# Nanobody variants against an Enterococcus LexA domain protein

The target is a LexA repressor DNA-binding domain-containing protein from Enterococcus.

Target sequence: MPRKDRILLFIDEYMQAQGCAPTIREICANEEIKTTSLVYRHLLRLEKRGLIYRAYRFKSRSVRFTDEGKVYVKALRQALLADEKQTHANEE

Starting nanobody, numbered sequentially along the chain: QLQLVESGGGLVQAGGSMRLSCAASRNMGKDIEGWHRQAPGKQRELVAKIYSGLITYADSVKGRFTISRDNTKNTVYLQMNSLKVEDTAVYYCAAYVFRDDAYYWGQGTQVTVSS

The two are predicted to dock like this:
Amino acid sequence: MPRKDRILLFIDEYMQAQGCAPTIREICANEEIKTTSLVYRHLLRLEKRGLIYRAYRFKSRSVRFTDEGKVYVKALRQALLADEKQTHANEE
Amino acid sequence: QLQLVESGGGLVQAGGSMRLSCAASRNMGKDIEGWHRQAPGKQRELVAKIYSGLITYADSVKGRFTISRDNTKNTVYLQMNSLKVEDTAVYYCAAYVFRDDAYYWGQGTQVTVSS
Repeated sequence: MPRKDRILLFIDEYMQAQGCAPTIREICANEEIKTTSLVYRHLLRLEKRGLIYRAYRFKSRSVRFTDEGKVYVKALRQALLADEKQTHANEE
Repeated sequence: QLQLVESGGGLVQAGGSMRLSCAASRNMGKDIEGWHRQAPGKQRELVAKIYSGLITYADSVKGRFTISRDNTKNTVYLQMNSLKVEDTAVYYCAAYVFRDDAYYWGQGTQVTVSS
């Protein structure tokens, strides 16, 4: 799975679980990246693609999904669920 | 303080299976939990991690290892199948706790795969 897609899925899951956006450091922890600048570059690329935006510049927890981003991440989650069913059939 | 206790390691023949357990001293359902390993002379590497419904595996273990979580027992499992000699390492349970902005590590458990 591309890193950009993992970042989007993590942001979505974090928001559902915690009720707010993750910080850049929390995204680093999930991606096993030591430097925040790499995650920041990924977030800029995702923003340029129209999938996310920042509600407030230079403020923590400011990442939000666009309407297109919400559709995109929902499709990613459905694809993961399909792969998990095929990989773990009859696990329970 | 969060404490993580690994169990289940030992000696196994290549092609065999083993299950590791990691018991946490409190509920970890909103935090990242996972397994890392360190072979002799190598750096510690991620094996698998779980965050809510999201699971990540190292490429070297995909299809052979399965991570799962039982939140009623505060325990994370690593089921290791089709074991290879190169899987020989000390396996560490780890958690990243968002509230603390910190990693916590278990003591490690040795897994040895003999040919």

All structures and outcomes here are computed rather than measured, and real binding may differ.

Candidate 1. Compared with the starting design, the binder carrying Y51H shows a large loss of predicted affinity. In the binder's CDR2, Y51 rests against target residues F10, E13 and Y14, whereas with histidine the binder cannot be placed reliably. A smaller, more polar ring probably suits this largely aromatic helix face poorly, and tyrosine stays.

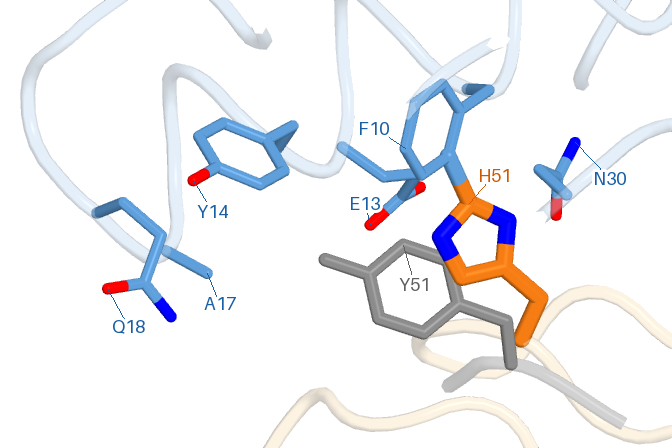
Y51H beside target F10, E13, Y14, A17, Q18 and N30, with the old side chain gray, the new one orange and target residues blue. Only one of the repeated predictions is pictured each time, with dashes for its possible hydrogen bonds; only those that persist from model to model count as bonds in the text.

Candidate 2. Here Y103W raises predicted binding. The CDR3 tyrosine hydrogen bonds to the backbone of target A29; tryptophan gives up that bond and lies against target A29 and E32. Its broader ring may bury enough surface to outweigh the lost bond. Y103W is carried forward.

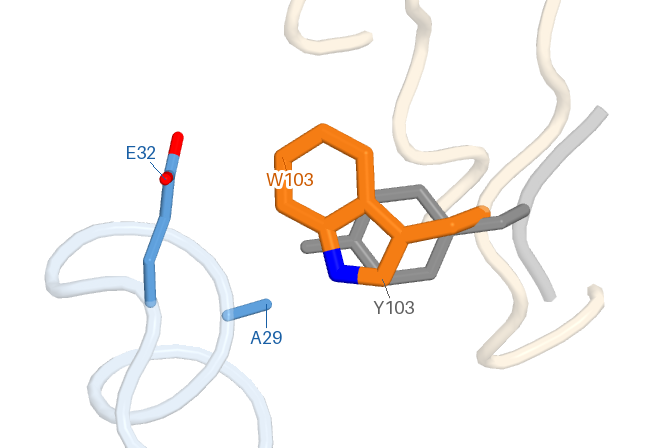
Y103W with target residues A29 and E32.

Candidate 3. Relative to the best design so far, M28V and Y51F together make the nanobody a better predicted binder. Position 28 in CDR1 has no consistent target contact with either side chain. F51 keeps the packing against target F10, E13 and Y14, but lacks the hydrogen bond that Y51 makes to target Q18 in the preceding design. That bond seems dispensable, though neither replacement can be credited alone. Both are kept.

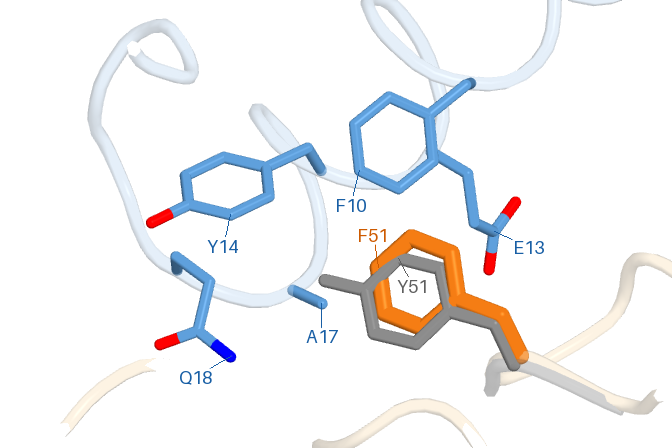
Y51F with target residues F10, E13, Y14, A17 and Q18.

Candidate 4. F51M may leave the binder about as potent as the best design so far, according to the prediction. Methionine reaches the same target residues, F10, E13 and Y14, although the binder's neighboring S52 loses its hydrogen bond to E13. A long, flexible hydrophobic chain can apparently stand in for the ring. With nothing gained, F51 stays.

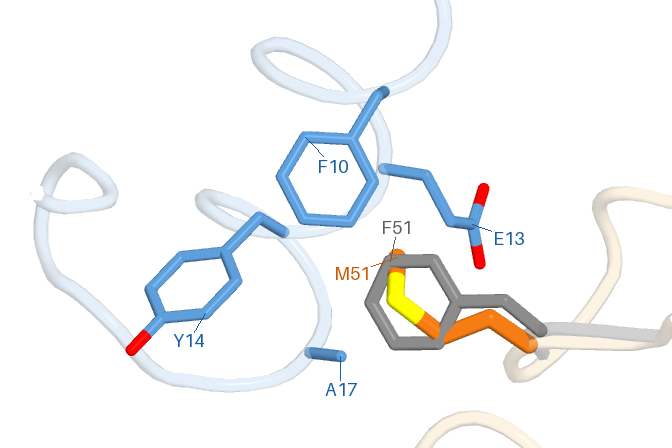
F51M with target residues F10, E13, Y14 and A17.

Candidate 5. The F51I variant is assessed here, and its predicted binding is far weaker than that of the best design so far. Phenylalanine covers target F10, E13 and Y14, while isoleucine yields no dependable model of the complex. Being hydrophobic seems insufficient: a short chain branched near the backbone may have the wrong shape for this patch.

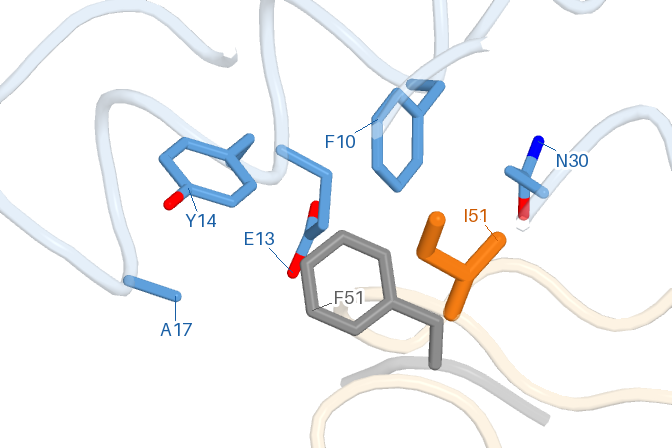
F51I laid onto the earlier design's pose, with target F10, E13, Y14, A17 and N30.

Candidate 6. If S52Y and D101W go ahead, the best design so far is expected to remain much the better binder. In CDR2, Y52 touches target E13 and A17 but lacks serine's hydrogen bond to E13. In CDR3, W101 gives up the salt bridge to target R25 and finds no lasting partner. Binder L54 gains contact with target F10, while binder W103 leaves target A29. The added bulk may not repay two lost polar interactions, and neither replacement is kept.

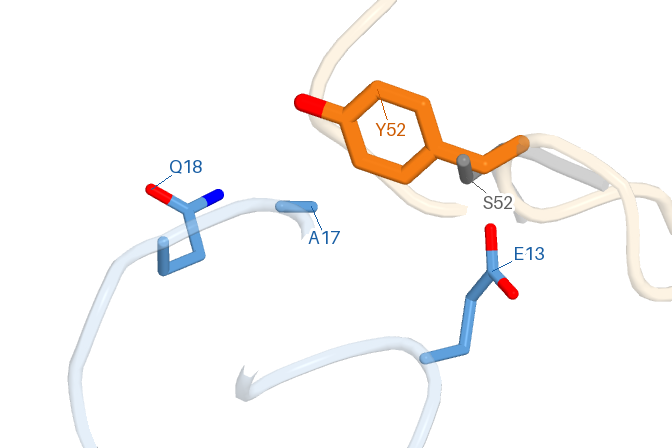
S52Y with target residues E13, A17 and Q18.

Candidate 7. In comparison to the best design so far, the binder carrying G53T shows essentially no change in predicted affinity. This CDR2 position keeps its backbone hydrogen bond to target E13, and threonine adds another through its hydroxyl. The extra bond may only offset the cost of removing water from both groups. Glycine stays.

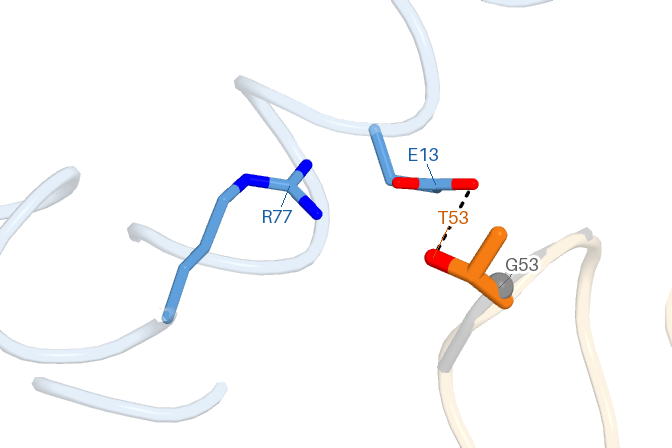
G53T with target residues E13 and R77.

Candidate 8. Here L54Q sharply lowers predicted binding. The CDR2 leucine sits against target L9 and E13, and with glutamine no convincing bound arrangement emerges. A polar amide is probably a poor partner for L9 and the hydrocarbon stretch of E13, so leucine is retained.

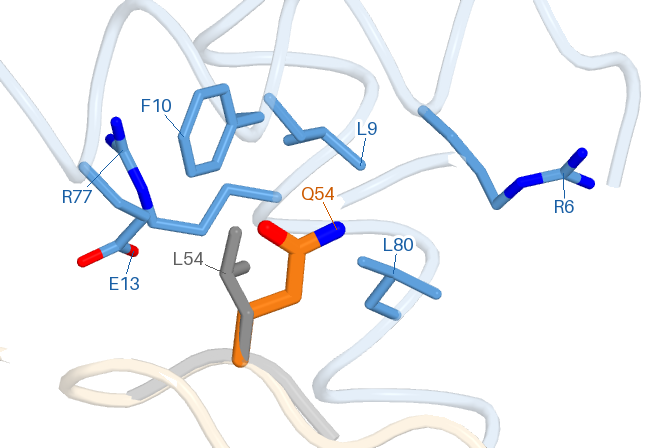
L54Q with target residues R6, L9, F10, E13, R77 and L80.

Candidate 9. Relative to the best design so far, E33V and I55R make the nanobody a better predicted binder. Position 33 in CDR1 makes no regular contact before or after. In CDR2, I55 only grazes target E84, and R55 grazes both L80 and E84. Such faint contacts do not explain the gain, though removing a negative charge and adding a positive one may suit this glutamate-rich site. Both replacements are carried forward.

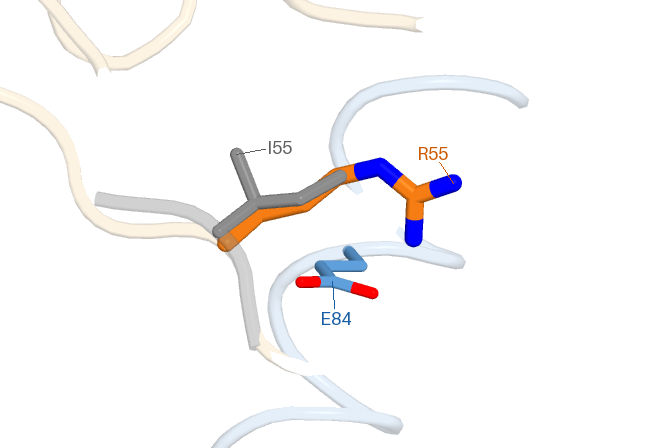
I55R with target residue E84.

Candidate 10. S52D with D101L is predicted to render the binder far less potent than the best design so far. S52 hydrogen bonds to target E13 and D101 pairs with target R25; the candidate has no reliable placement. Aspartate at 52 could repel E13, and leucine cannot form a salt bridge, so either or both may be responsible. The pair is dropped.

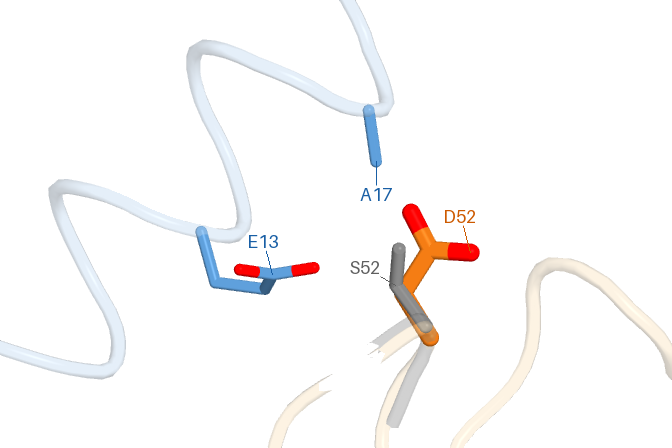
S52D laid onto the earlier design's pose, with target E13 and A17.

Candidate 11. The D101Q variant is assessed here, and its computed binding is on par with that of the best design so far. The salt bridge to target R25 gives way to glancing contact with target R25 and E26. This suggests the bridge is not essential, and that its loss alone does not explain candidates 6 and 10. D101 stays.

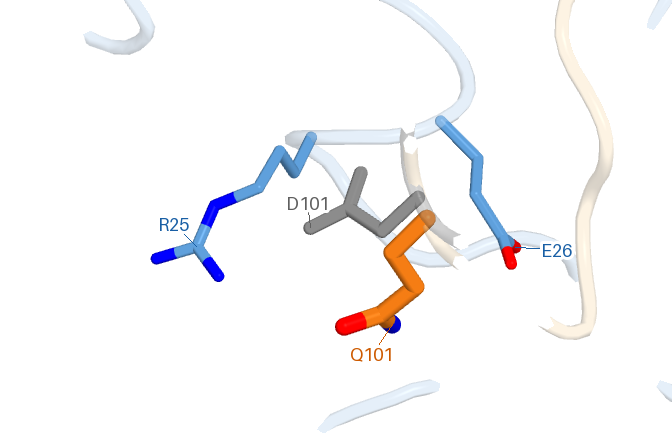
D101Q with target residues R25 and E26.

Candidate 12. If F51L goes ahead, the best design so far is expected to remain the better binder. Leucine still meets target F10 and E13 but no longer reaches Y14. Binder I32 picks up contact with F10, which apparently does not make up for the narrower coverage.

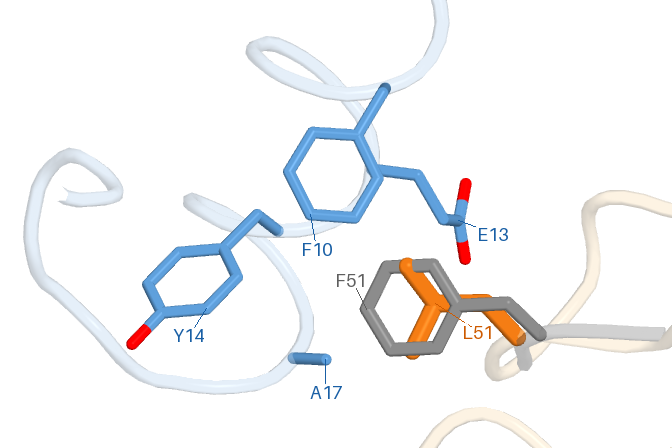
F51L with target residues F10, E13, Y14 and A17.

Candidate 13. In comparison to the best design so far, the binder carrying S52F and F98W shows a loss of predicted affinity. F52 spreads over target E13, A17 and Q18 without serine's hydrogen bond. In CDR3, W98 meets target F10, Y14 and E26, just as F98 does. Elsewhere, binder K30 loses its backbone hydrogen bond to target Q18, and binder W103 loses contact with target A29. The larger side chains may nudge the interface out of position, but their effects cannot be separated. Neither is kept.

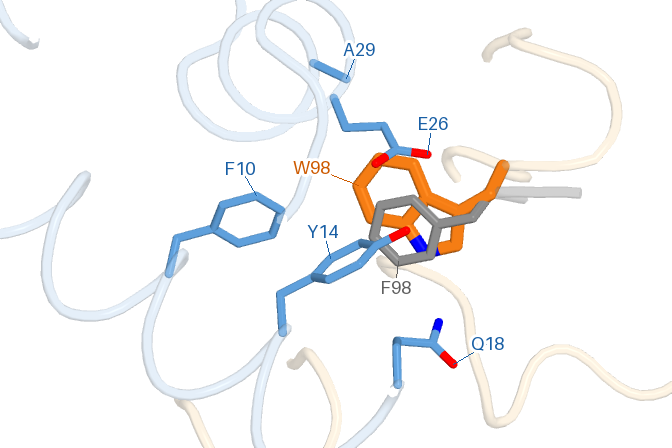
F98W with target residues F10, Y14, Q18, E26 and A29.

Candidate 14. Here F51I, now in a design carrying V33 and R55, lowers predicted binding. The drop is less severe than in candidate 5, and this time the complex can be modelled: isoleucine contacts target F10 and E13 but misses Y14. Leucine leaves the same gap, which supports the inference that reaching Y14 matters. F51 stays.

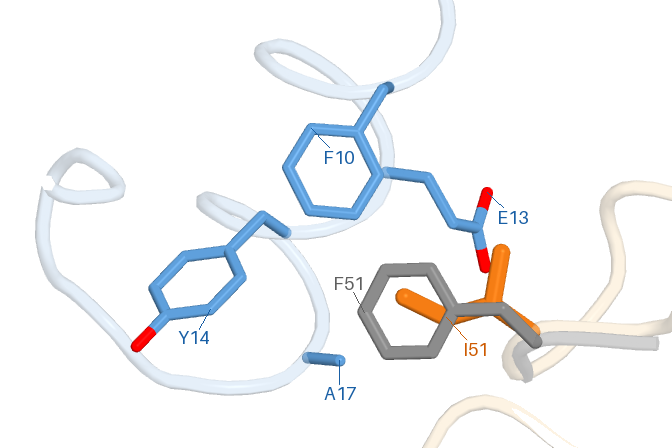
F51I with target residues F10, E13, Y14 and A17.

Candidate 15. Relative to the best design so far, S52A and R55I make the nanobody a poorer predicted binder. Alanine still touches target E13 but has no hydroxyl to bond with it. Isoleucine at 55 brushes target E84, losing arginine's charge and its faint contact with target L80. Either change could account for the decline, and both S52 and R55 remain.

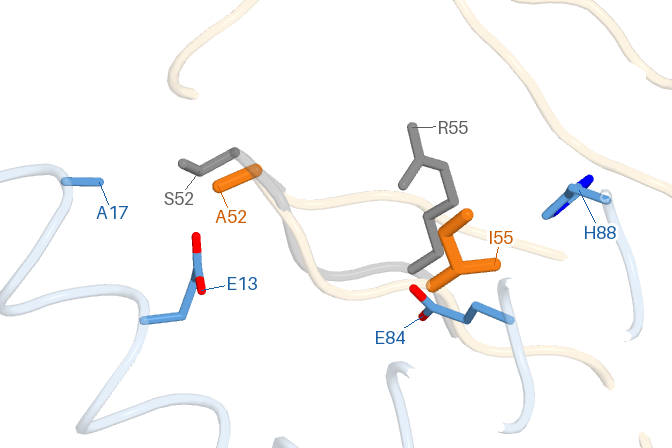
S52A and R55I with target residues E13, A17, E84 and H88.

Candidate 16. K49S with Y96M is predicted to render the binder far less potent than the best design so far. K49 in CDR2 hydrogen bonds to both the backbone and side chain of target N30, and Y96 in CDR3 leans on target A29. With both replaced, the binder's position becomes uncertain. Serine is probably too short to reach N30, and methionine lacks tyrosine's flat face, but neither is tested alone. The pair is rejected.

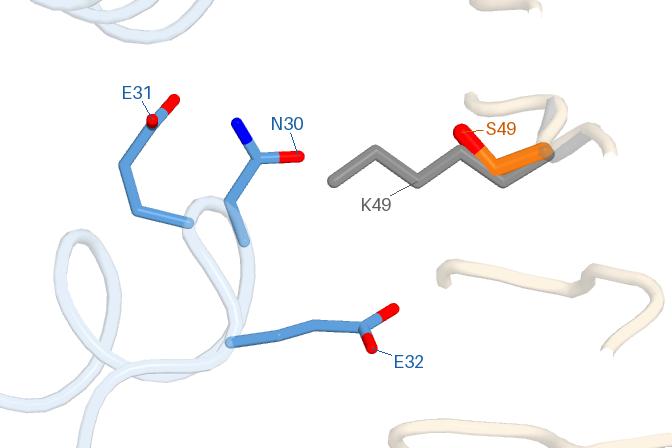
K49S laid onto the earlier design's pose, with target N30, E31 and E32.

The best design overall is candidate 9, which carries M28V, E33V, Y51F, I55R and Y103W and is predicted to bind far better than the start.

Final sequence: QLQLVESGGGLVQAGGSMRLSCAASRNVGKDIVGWHRQAPGKQRELVAKIFSGLRTYADSVKGRFTISRDNTKNTVYLQMNSLKVEDTAVYYCAAYVFRDDAWYWGQGTQVTVSS

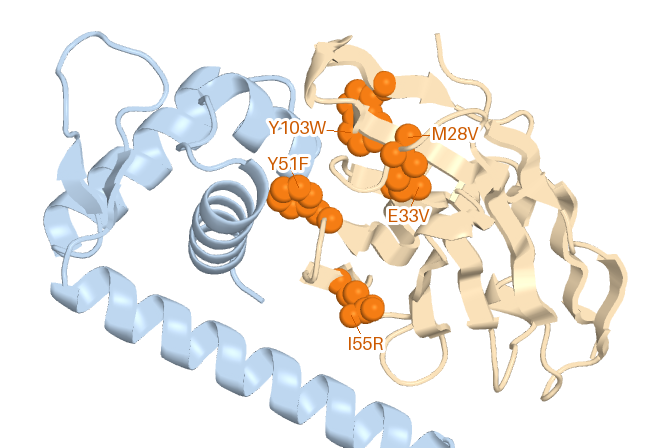
The whole final complex, with the target pale blue, the binder pale orange and side chains that differ from the start as orange spheres.

The predictions favor a binder that covers the target helix face formed by L9, F10, E13 and Y14 with hydrophobic side chains. Binder position 51 does best with one that spans F10 to Y14: phenylalanine serves, methionine is comparable, and tyrosine also reaches. Histidine, leucine and isoleucine are best avoided there. Binder L54 covers the L9 end and is strongly preferred to glutamine, while binder F98 meets target F10, Y14 and E26.

Target E13 also takes hydrogen bonds from binder S52 and the G53 backbone. A small hydroxyl side chain at 52 is the safest choice. Every candidate replacing it is predicted to bind more weakly, although each also carries a second replacement.

Around target A29, N30 and E32, the predictions prefer tryptophan to tyrosine at binder position 103, and favor keeping the long donor K49 together with the aromatic Y96. Binder I32 rests on target N30, and framework H36 hydrogen bonds to target E32, though neither is varied. At the margins, binder V33 and R55 are favored as a pair, and position 101 accepts either aspartate or glutamine. Extra bulk or an extra hydrogen bond does not by itself improve predicted binding, so further replacements should preserve the hydrophobic cover and the contacts around target A29 and N30.